User: What surface does this minibinder cover on its target, a bacterial MIP18 family-like domain-containing protein?

Target: MTDKNIDETKTIPSEEEIKNVLMAVEDPEIHINIIDLGLIYKIERDEINHQVSVDMTLTTPACPYGPQLLGQTHAILARLPNVKDVKINTVWSPKWDPRVHASESAQMMLGLI

Starting binder: SRLLRELQELIIDMEIEGFLEEFVEIYFEFGGGSNIDSFIRLVEDYLESYFAQYINSPELREYLDRQIEKMKEVFREKVEERRQ

Structure prediction before any mutation:
């Protein structure tokens, strides 16, 4: 009876929970997760439609791993509980800049600090 | 010119086919069993973004749109065929 006051069909994971699962998706050349790299620009949650939508960029427009990263991101979000739909928007503005977008730990791993 | 457009259309065809094959493999490696329609929207969005730099005429835009629609149908067919 522990779920009587929580309707799982109405509640999708929080933004923090979404970020945590996305940390499992790593750039295959850099070996840093896409959250620490700062590749996720926006996370939107639509509780009415049970939809998760993300604005995601890539390290370059010619990134040969773009399809793989986008597909992994889609798959991990699609497995989230109570999520019926996933939308991933590939965006190029602002241009990705690791000194601005990457976390402090990622910048250290990249040798920028 | 007409010859330049024909070359651009051929390049679009070749690249879409390559992306289609790649995305089918990705679907089964990571997303098999998920909502195929939402994955196809991911593929469509990526292709539109990728080709945006090549589209400089309404005719080429219309051609791209038709090829993306065909790709979506072929994607479904390949997924169904492989599930057997």
């Amino acid at each position: 009876m522990t779920d009587k006051n929580i309707d799982e069909t109405k509640t999708i994971p929080s933004e923090e929970e979404i970020k945590n699962v996305l940390m499992a998706v790593e750039d295959p050349e850099i070996h840093i997760n896409i959250i620490d790299l700062g590749l996720i620009y926006k996370i939107e949650r639509d509780e009415i439609n049970h939809q998760v939508s993300v604005d995601m960029t890539l390290t370059t427009p010619a990134c040969p791993y773009g399809p793989q990263l986008l597909g992994q991101t889609h798959a991990i979000l699609a497995r989230l509980p109570n999520v019926k739909d996933v939308k991933i928007n590939t965006v190029w503005s602002p241009k990705w800049d690791p000194r601005v977008h990457a976390s402090e730990s990622a910048q250290m791993m990249l040798g920028l600090i | 010119s007409r010859l330049l457009r024909e070359l651009q259309e051929l390049i679009i065809d070749m690249e879409i086919e390559g992306f289609l094959e790649e995305f089918v493999e990705i679907y089964f490696e990571f997303g098999g069993g998920s909502n195929i329609d939402s994955f196809i929207r991911l593929v469509e969005d990526y292709l539109e973004s990728y080709f945006a730099q090549y589209i400089n005429s309404p005719e080429l835009r219309e051609y791209l749109d038709r090829q993306i629609e065909k790709m979506k149908e072929v994607f479904r067919e390949k997924v169904e065929e492989r599930r057997q």

Reply: It covers the target helix bearing Pro67, Leu70 and His74, plus the neighboring strand around Ile88 and Thr90. The binder's first helix lies against the target helix, while its second bridges helix and strand. All structures and outcomes here are computed, not measured.

User: What does Phe23→Ile + Phe30→Glu + Ser38→Trp + Asp45→His do to the binder?

Reply: Phe23 rests on target Pro67, and Phe30 on target Gln72, its backbone hydrogen-bonding to target Arg79. Ser38 and Asp45 hydrogen-bond to the target's His74 and Thr90 backbone, respectively. The mutant comes out far behind in the prediction, with no reliable pose. The starting design remains the template, the best so far.

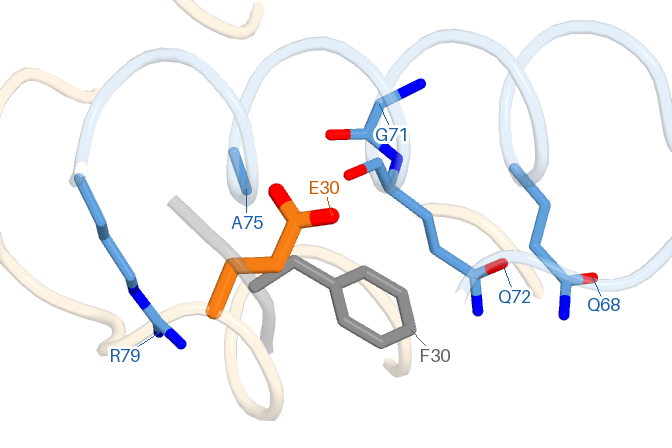
Phe30→Glu near target Gln72, Ala75 and Arg79, with the old side chain gray, the new one orange and target residues blue. The close-ups each come from a single predicted structure, whose polar contacts are dashed; the discussion ignores those that don't recur across predictions.

User: And Phe30→His + Ser38→Arg + Phe39→Ser?

Reply: Besides Phe30, this changes the hydrogen bond from Ser38 and the packing of Phe39, both at target His74. Predicted affinity decreases sharply, and no convincing complex forms. Disturbing the support around that histidine may contribute, though no mutation is isolated.

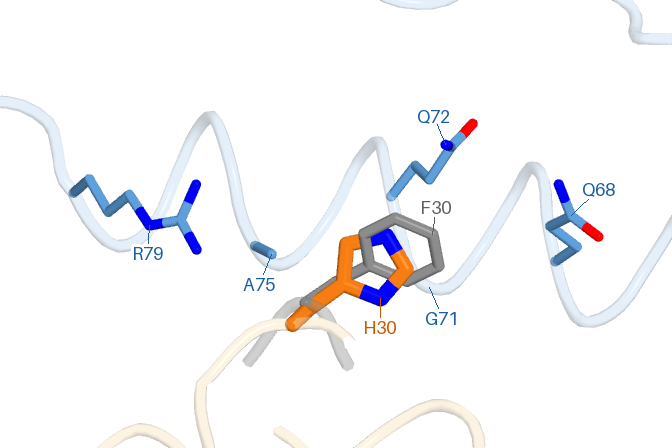
Phe30→His, overlaid on the template's pose, near target Gln72 and Arg79.

User: What about Phe30→Val alone?

Reply: It replaces the ring lying on target Gln72. This is a much poorer predicted binder, whose placement is uncertain. This template may depend on the ring's broad surface.

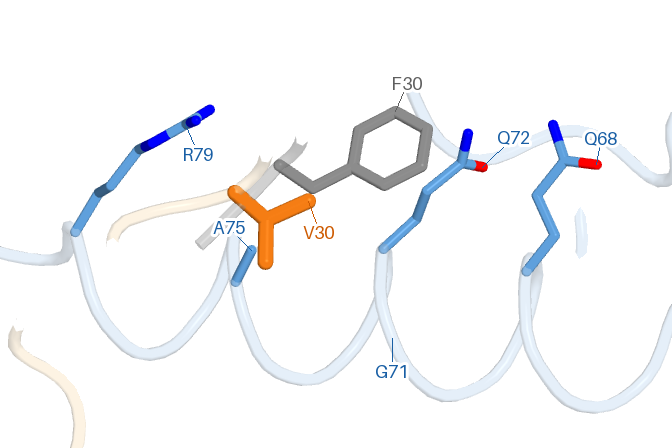
Phe30→Val near target Gln72, Ala75 and Arg79.

User: How does Phe39→Trp + Asp45→Asn + Tyr50→Phe + Lys72→Arg fare?

Reply: Phe39 meets target His74 and Asp45 the target's Thr90 backbone, while binder Tyr50 and Lys72 have no stable contacts. The mutant comes out ahead in the prediction and becomes the template. Trp39 packs against target Gly71 and His74 and hydrogen-bonds to the latter. Asn45 keeps the backbone bond, Phe50 grazes target Pro61, and Arg72 stays clear. Tryptophan's larger ring plausibly suits the space over a glycine, but the credit belongs to the set.

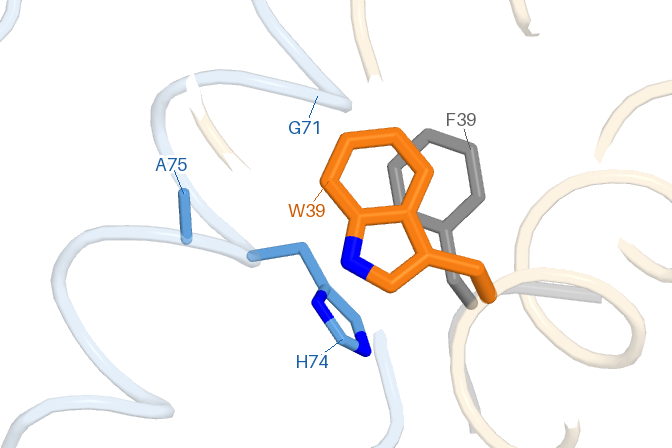
Phe39→Trp beside target Gly71, His74 and Ala75.

User: What follows from Phe30→Asp + Gly31→Asp + Asn45→Leu?

Reply: Phe30 contacts target Gln72 and Arg79, Gly31 brushes target Ala75, and Asn45 bonds to the target's Thr90 backbone. The combination is expected to hurt badly, leaving no trustworthy pose. Leucine's side chain cannot hydrogen-bond, and the aspartates may be costly to bury despite the nearby target arginine.

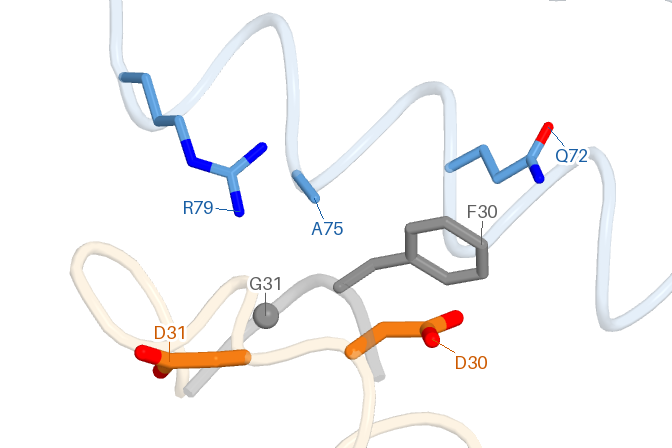
Phe30→Asp + Gly31→Asp, overlaid on the template's pose, near target Gln72, Ala75 and Arg79.

User: And Phe23→Tyr + Gly33→Pro + Tyr46→Arg + Phe50→Ser?

Reply: Phe23 and Tyr46 share target Pro67, with Tyr46 also on target Leu70. Gly33 and Phe50 only skim target Asp3 and Pro61, respectively. Predicted affinity decreases steeply, and the binder finds no definite position. Arginine against a nonpolar patch is one suspect, and proline constraining the loop is another.

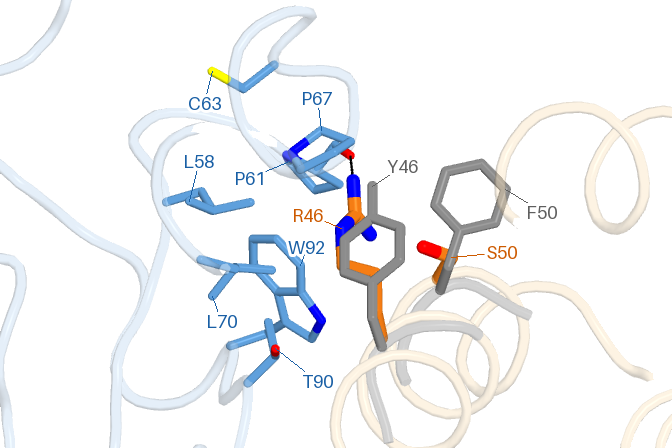
Tyr46→Arg + Phe50→Ser near target Pro61, Pro67, Leu70 and Trp92.

User: What does Gln53→Leu do?

Reply: Gln53 lies against target Trp92. The mutation is predicted to boost binding and joins the template. Leu53 reaches target Pro61 as well as Trp92, and Asn45 gains packing on target Asn89. A hydrocarbon side chain probably fits these nonpolar rings better than an amide does.

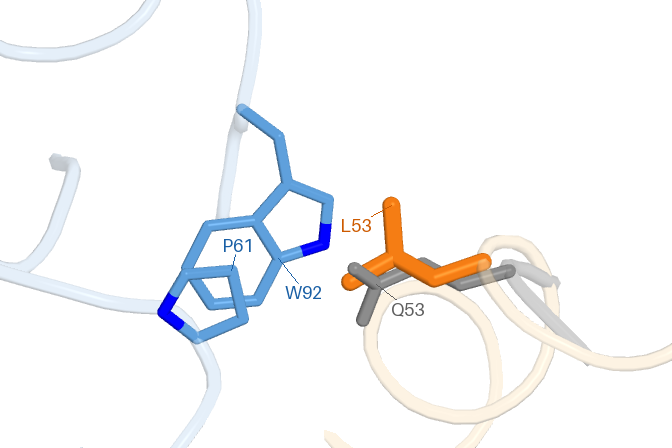
Gln53→Leu beside target Pro61 and Trp92.

User: How about Phe23→Trp + Phe30→Val + Gly33→Asp?

Reply: Phe23 touches target Pro67, Phe30 meets target Gln72 and Arg79, and Gly33 has no lasting partner. Predicted binding is about level, so the template stays. Trp23 extends to target Leu70, and Val30 keeps the old contacts while adding target Ala75. However, Ile26 loses target Gly71 and Trp39 loses target Ala75. Valine is tolerated here, perhaps because the interface now has more support elsewhere.

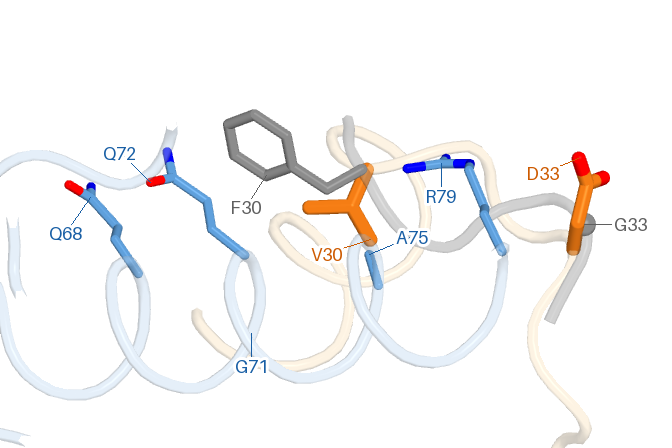
Phe30→Val + Gly33→Asp, with target Gln72, Ala75 and Arg79.

User: And Glu21→Asn + Phe30→Val + Tyr46→Phe?

Reply: Glu21 has no regular target contact, Phe30 sits by target Gln72 and Arg79, and Tyr46 covers target Pro67, Leu70 and Thr90. This is a better predicted binder and the new template. Asn21 stays clear, Val30 again adds target Ala75, and Phe46 keeps target Leu70 and Thr90. Phe23 gains target Leu70, while Ile26 leaves target Pro67 and Ser38 loses bonds to target Asp85 and Val86. Shedding the tyrosine hydroxyl may suit this nonpolar patch, but its effect isn't separated from the others.

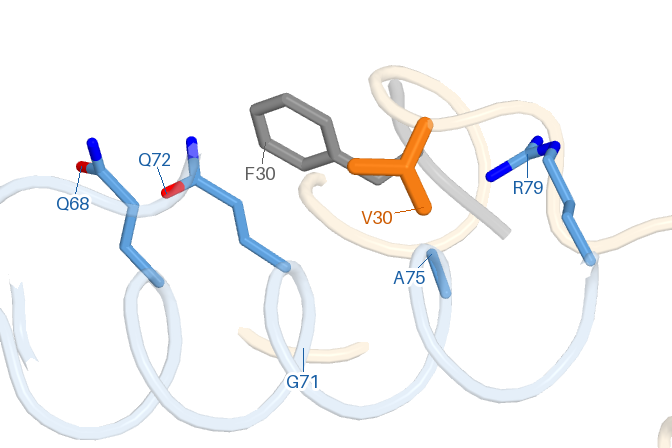
Phe30→Val among target Gln68, Gly71, Gln72, Ala75 and Arg79.

User: What happens with Ser34→Thr + Asn35→Tyr + Leu53→Asn?

Reply: Ser34 brushes target Met1 and Thr2, Asn35 grazes target Lys84, and Leu53 packs against target Pro61 and Trp92. The mutant falls well behind in the prediction. Thr34 skims target Met1, and Tyr35 packs on target Ala78 and bonds to its backbone. Asn53 has no persistent contact, Val30 loses target Gln72 and Phe46 loses target Thr90. These losses apparently outweigh the gains, which include Ile26 and Phe46 returning to target Pro67.

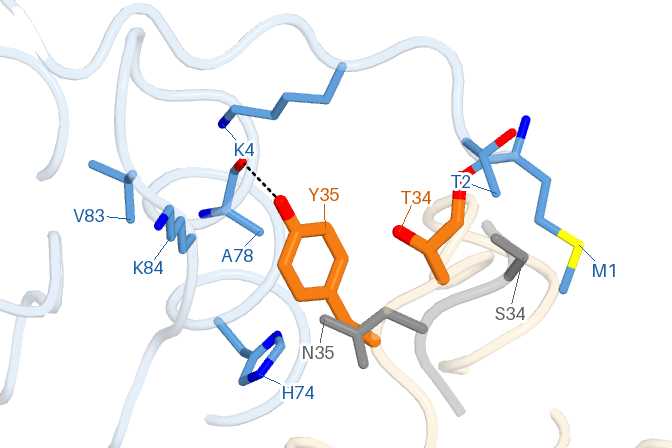
Asn35→Tyr + Ser34→Thr near target Met1, Thr2, Ala78 and Lys84.

User: And Gly31→His + Ser38→Phe + Arg41→Gln?

Reply: Gly31's backbone hydrogen-bonds to target Arg79, Ser38 bonds to target His74, and Arg41 forms a salt bridge with target Asp85. The set is predicted to diminish binding greatly, and no dependable pose emerges. Glutamine lacks the charge for that bridge, and phenylalanine may crowd the histidine.

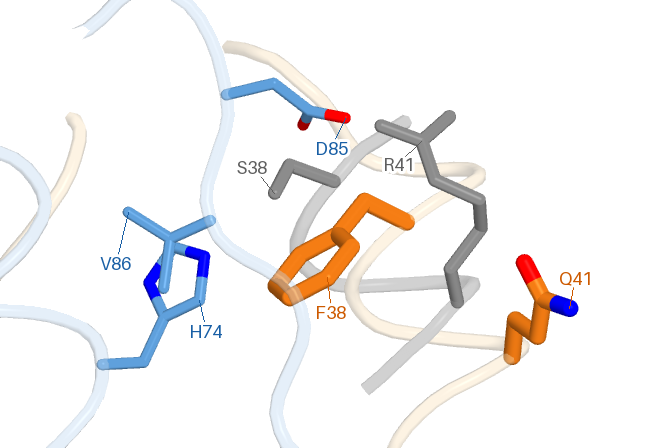
Ser38→Phe + Arg41→Gln near target His74, Asp85 and Val86.

User: What about Ser34→Ala?

Reply: Ser34 lightly touches target Met1 and Thr2. Predicted affinity hardly moves, and the template stands. Ala34 grazes target His74, Ile26 regains target Pro67, and Ser38 bonds to the target's Val86 backbone. The serine hydroxyl seems dispensable.

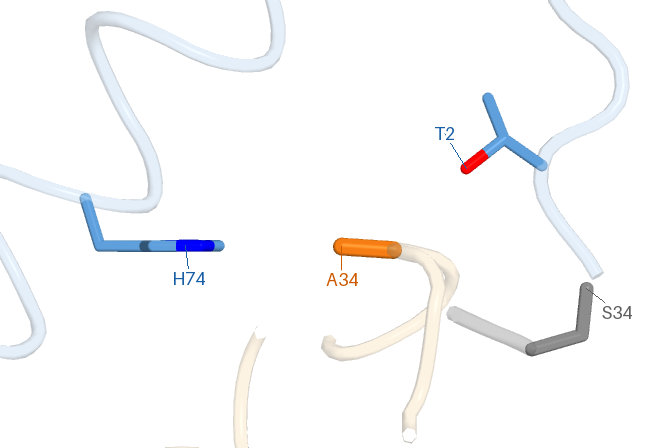
Ser34→Ala, with the template overlaid on the mutant's pose, near target Thr2 and His74.

User: And Leu53→Asn by itself?

Reply: Leu53 spans target Pro61 and Trp92. The swap is expected to hurt severely. Asn53 holds neither ring and Phe46 loses target Thr90, although Ile26, Ser38 and Trp39 pick up contacts. This mutation alone could account for the earlier setback that included it. With leucine also beating glutamine, the site appears to favor nonpolar packing.

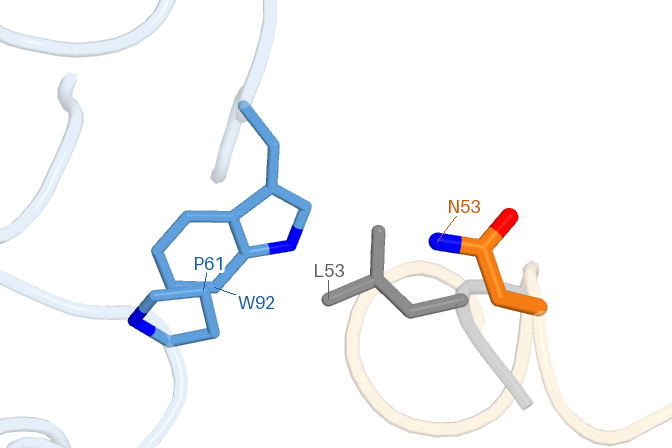
Leu53→Asn beside target Pro61 and Trp92.

User: How does Gly33→Asp do alone?

Reply: Gly33 sits in a binder loop without a consistent target partner. The prediction is essentially unchanged, so it isn't kept. Asp33 finds no partner either, which may explain the tolerance, though Ile26 regains target Pro67 and Trp39 bonds to target His74.

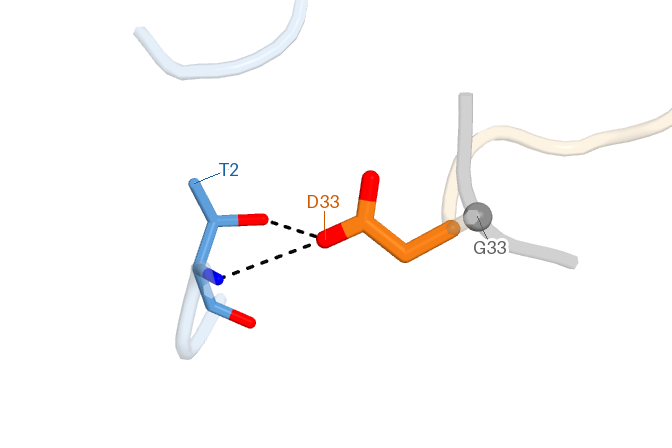
Gly33→Asp near target Thr2.

User: And Glu59→Leu?

Reply: Glu59, on the binder's third helix, makes no stable target contact. The mutant ties with the template in the prediction and isn't adopted. Leu59 is also out of reach, so its nonpolar surface presumably has no target surface to cover.

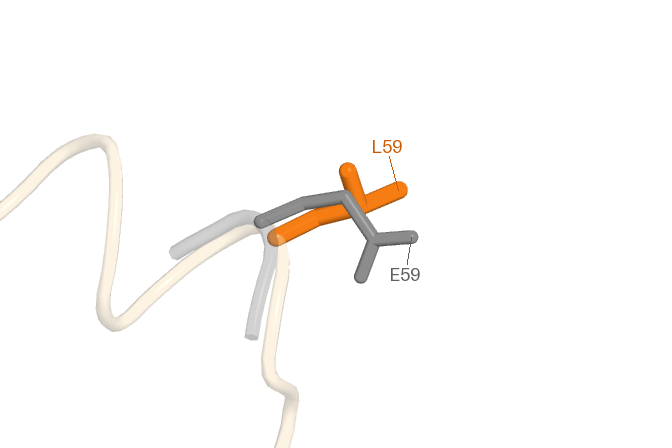
Glu59→Leu, with no target residue close enough to draw.

User: What about Leu42→Phe + Phe46→Met + Leu53→Ile + Tyr54→Phe?

Reply: Leu42 nestles among target Leu70, His74 and Ile88, and Phe46 covers target Leu70 and Thr90. Leu53 meets target Pro61 and Trp92, and Tyr54 skims that proline. Predicted affinity decreases drastically, with no settled pose. All the replacements are hydrophobic, so shape probably matters too, although the culprit is unknown.

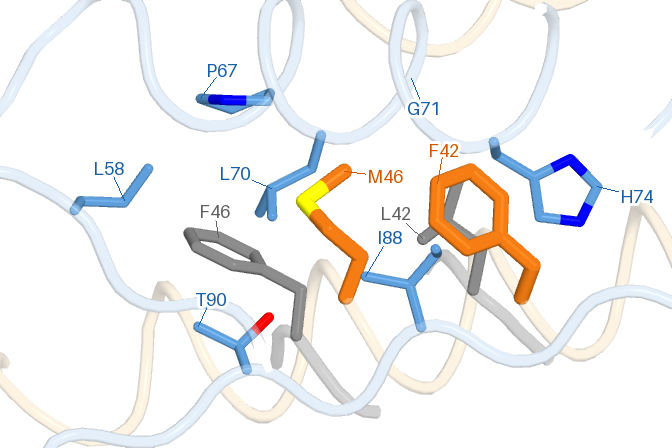
Leu42→Phe + Phe46→Met near target Leu70, His74, Ile88 and Thr90.

User: Which design is best overall?

Reply: The template carrying Glu21→Asn + Phe30→Val + Phe39→Trp + Asp45→Asn + Tyr46→Phe + Tyr50→Phe + Gln53→Leu + Lys72→Arg. It is a far better predicted binder than the start, with a confidently modelled interface.

Its sequence: SRLLRELQELIIDMEIEGFLNEFVEIYFEVGGGSNIDSWIRLVENFLESFFALYINSPELREYLDRQIEKMREVFREKVEERRQ

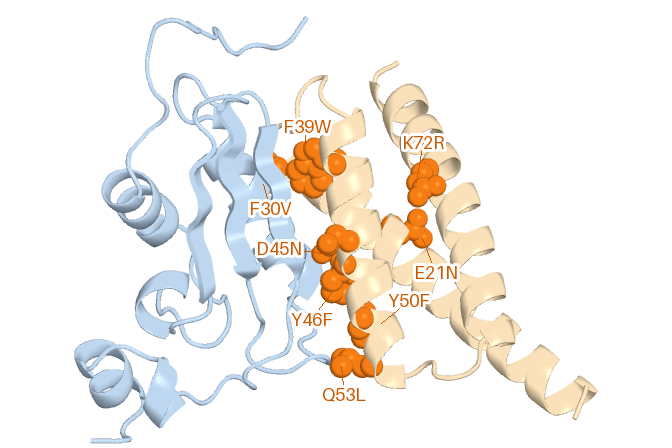
The final complex, with the target pale blue, the binder pale orange and side chains that differ from the start as orange spheres.

User: So what does this target want from a binder?

Reply: The predictions favor a continuous nonpolar face with polar contacts along its edge. The clearest evidence supports binder Leu53 against target Pro61 and Trp92. Binder Phe19, Phe23, Leu42 and Phe46 cover the target's Pro67, Leu70 and Ile88 patch, while Ile26 and the broad ring of Trp39 lie over target Gly71, with Trp39 also against target His74. Binder position 30 accepts valine in later templates, but not as a lone change to the start.

The favored design also keeps a small hydrogen-bonding Ser38 at target His74, a positive Arg41 at target Asp85, and polar Asn45 and Ser49 along the target's Thr90 backbone. The backbones of binder Val30 and Gly31 bond to target Arg79.

The predictions argue most directly against a short polar side chain at binder position 53. Bulk at 38, charge at 30 or 46, and reshaping several packing residues together also look unfavorable, though only combined mutations support those warnings. The single substitutions at binder positions 33, 34 and 59 bring no predicted gain.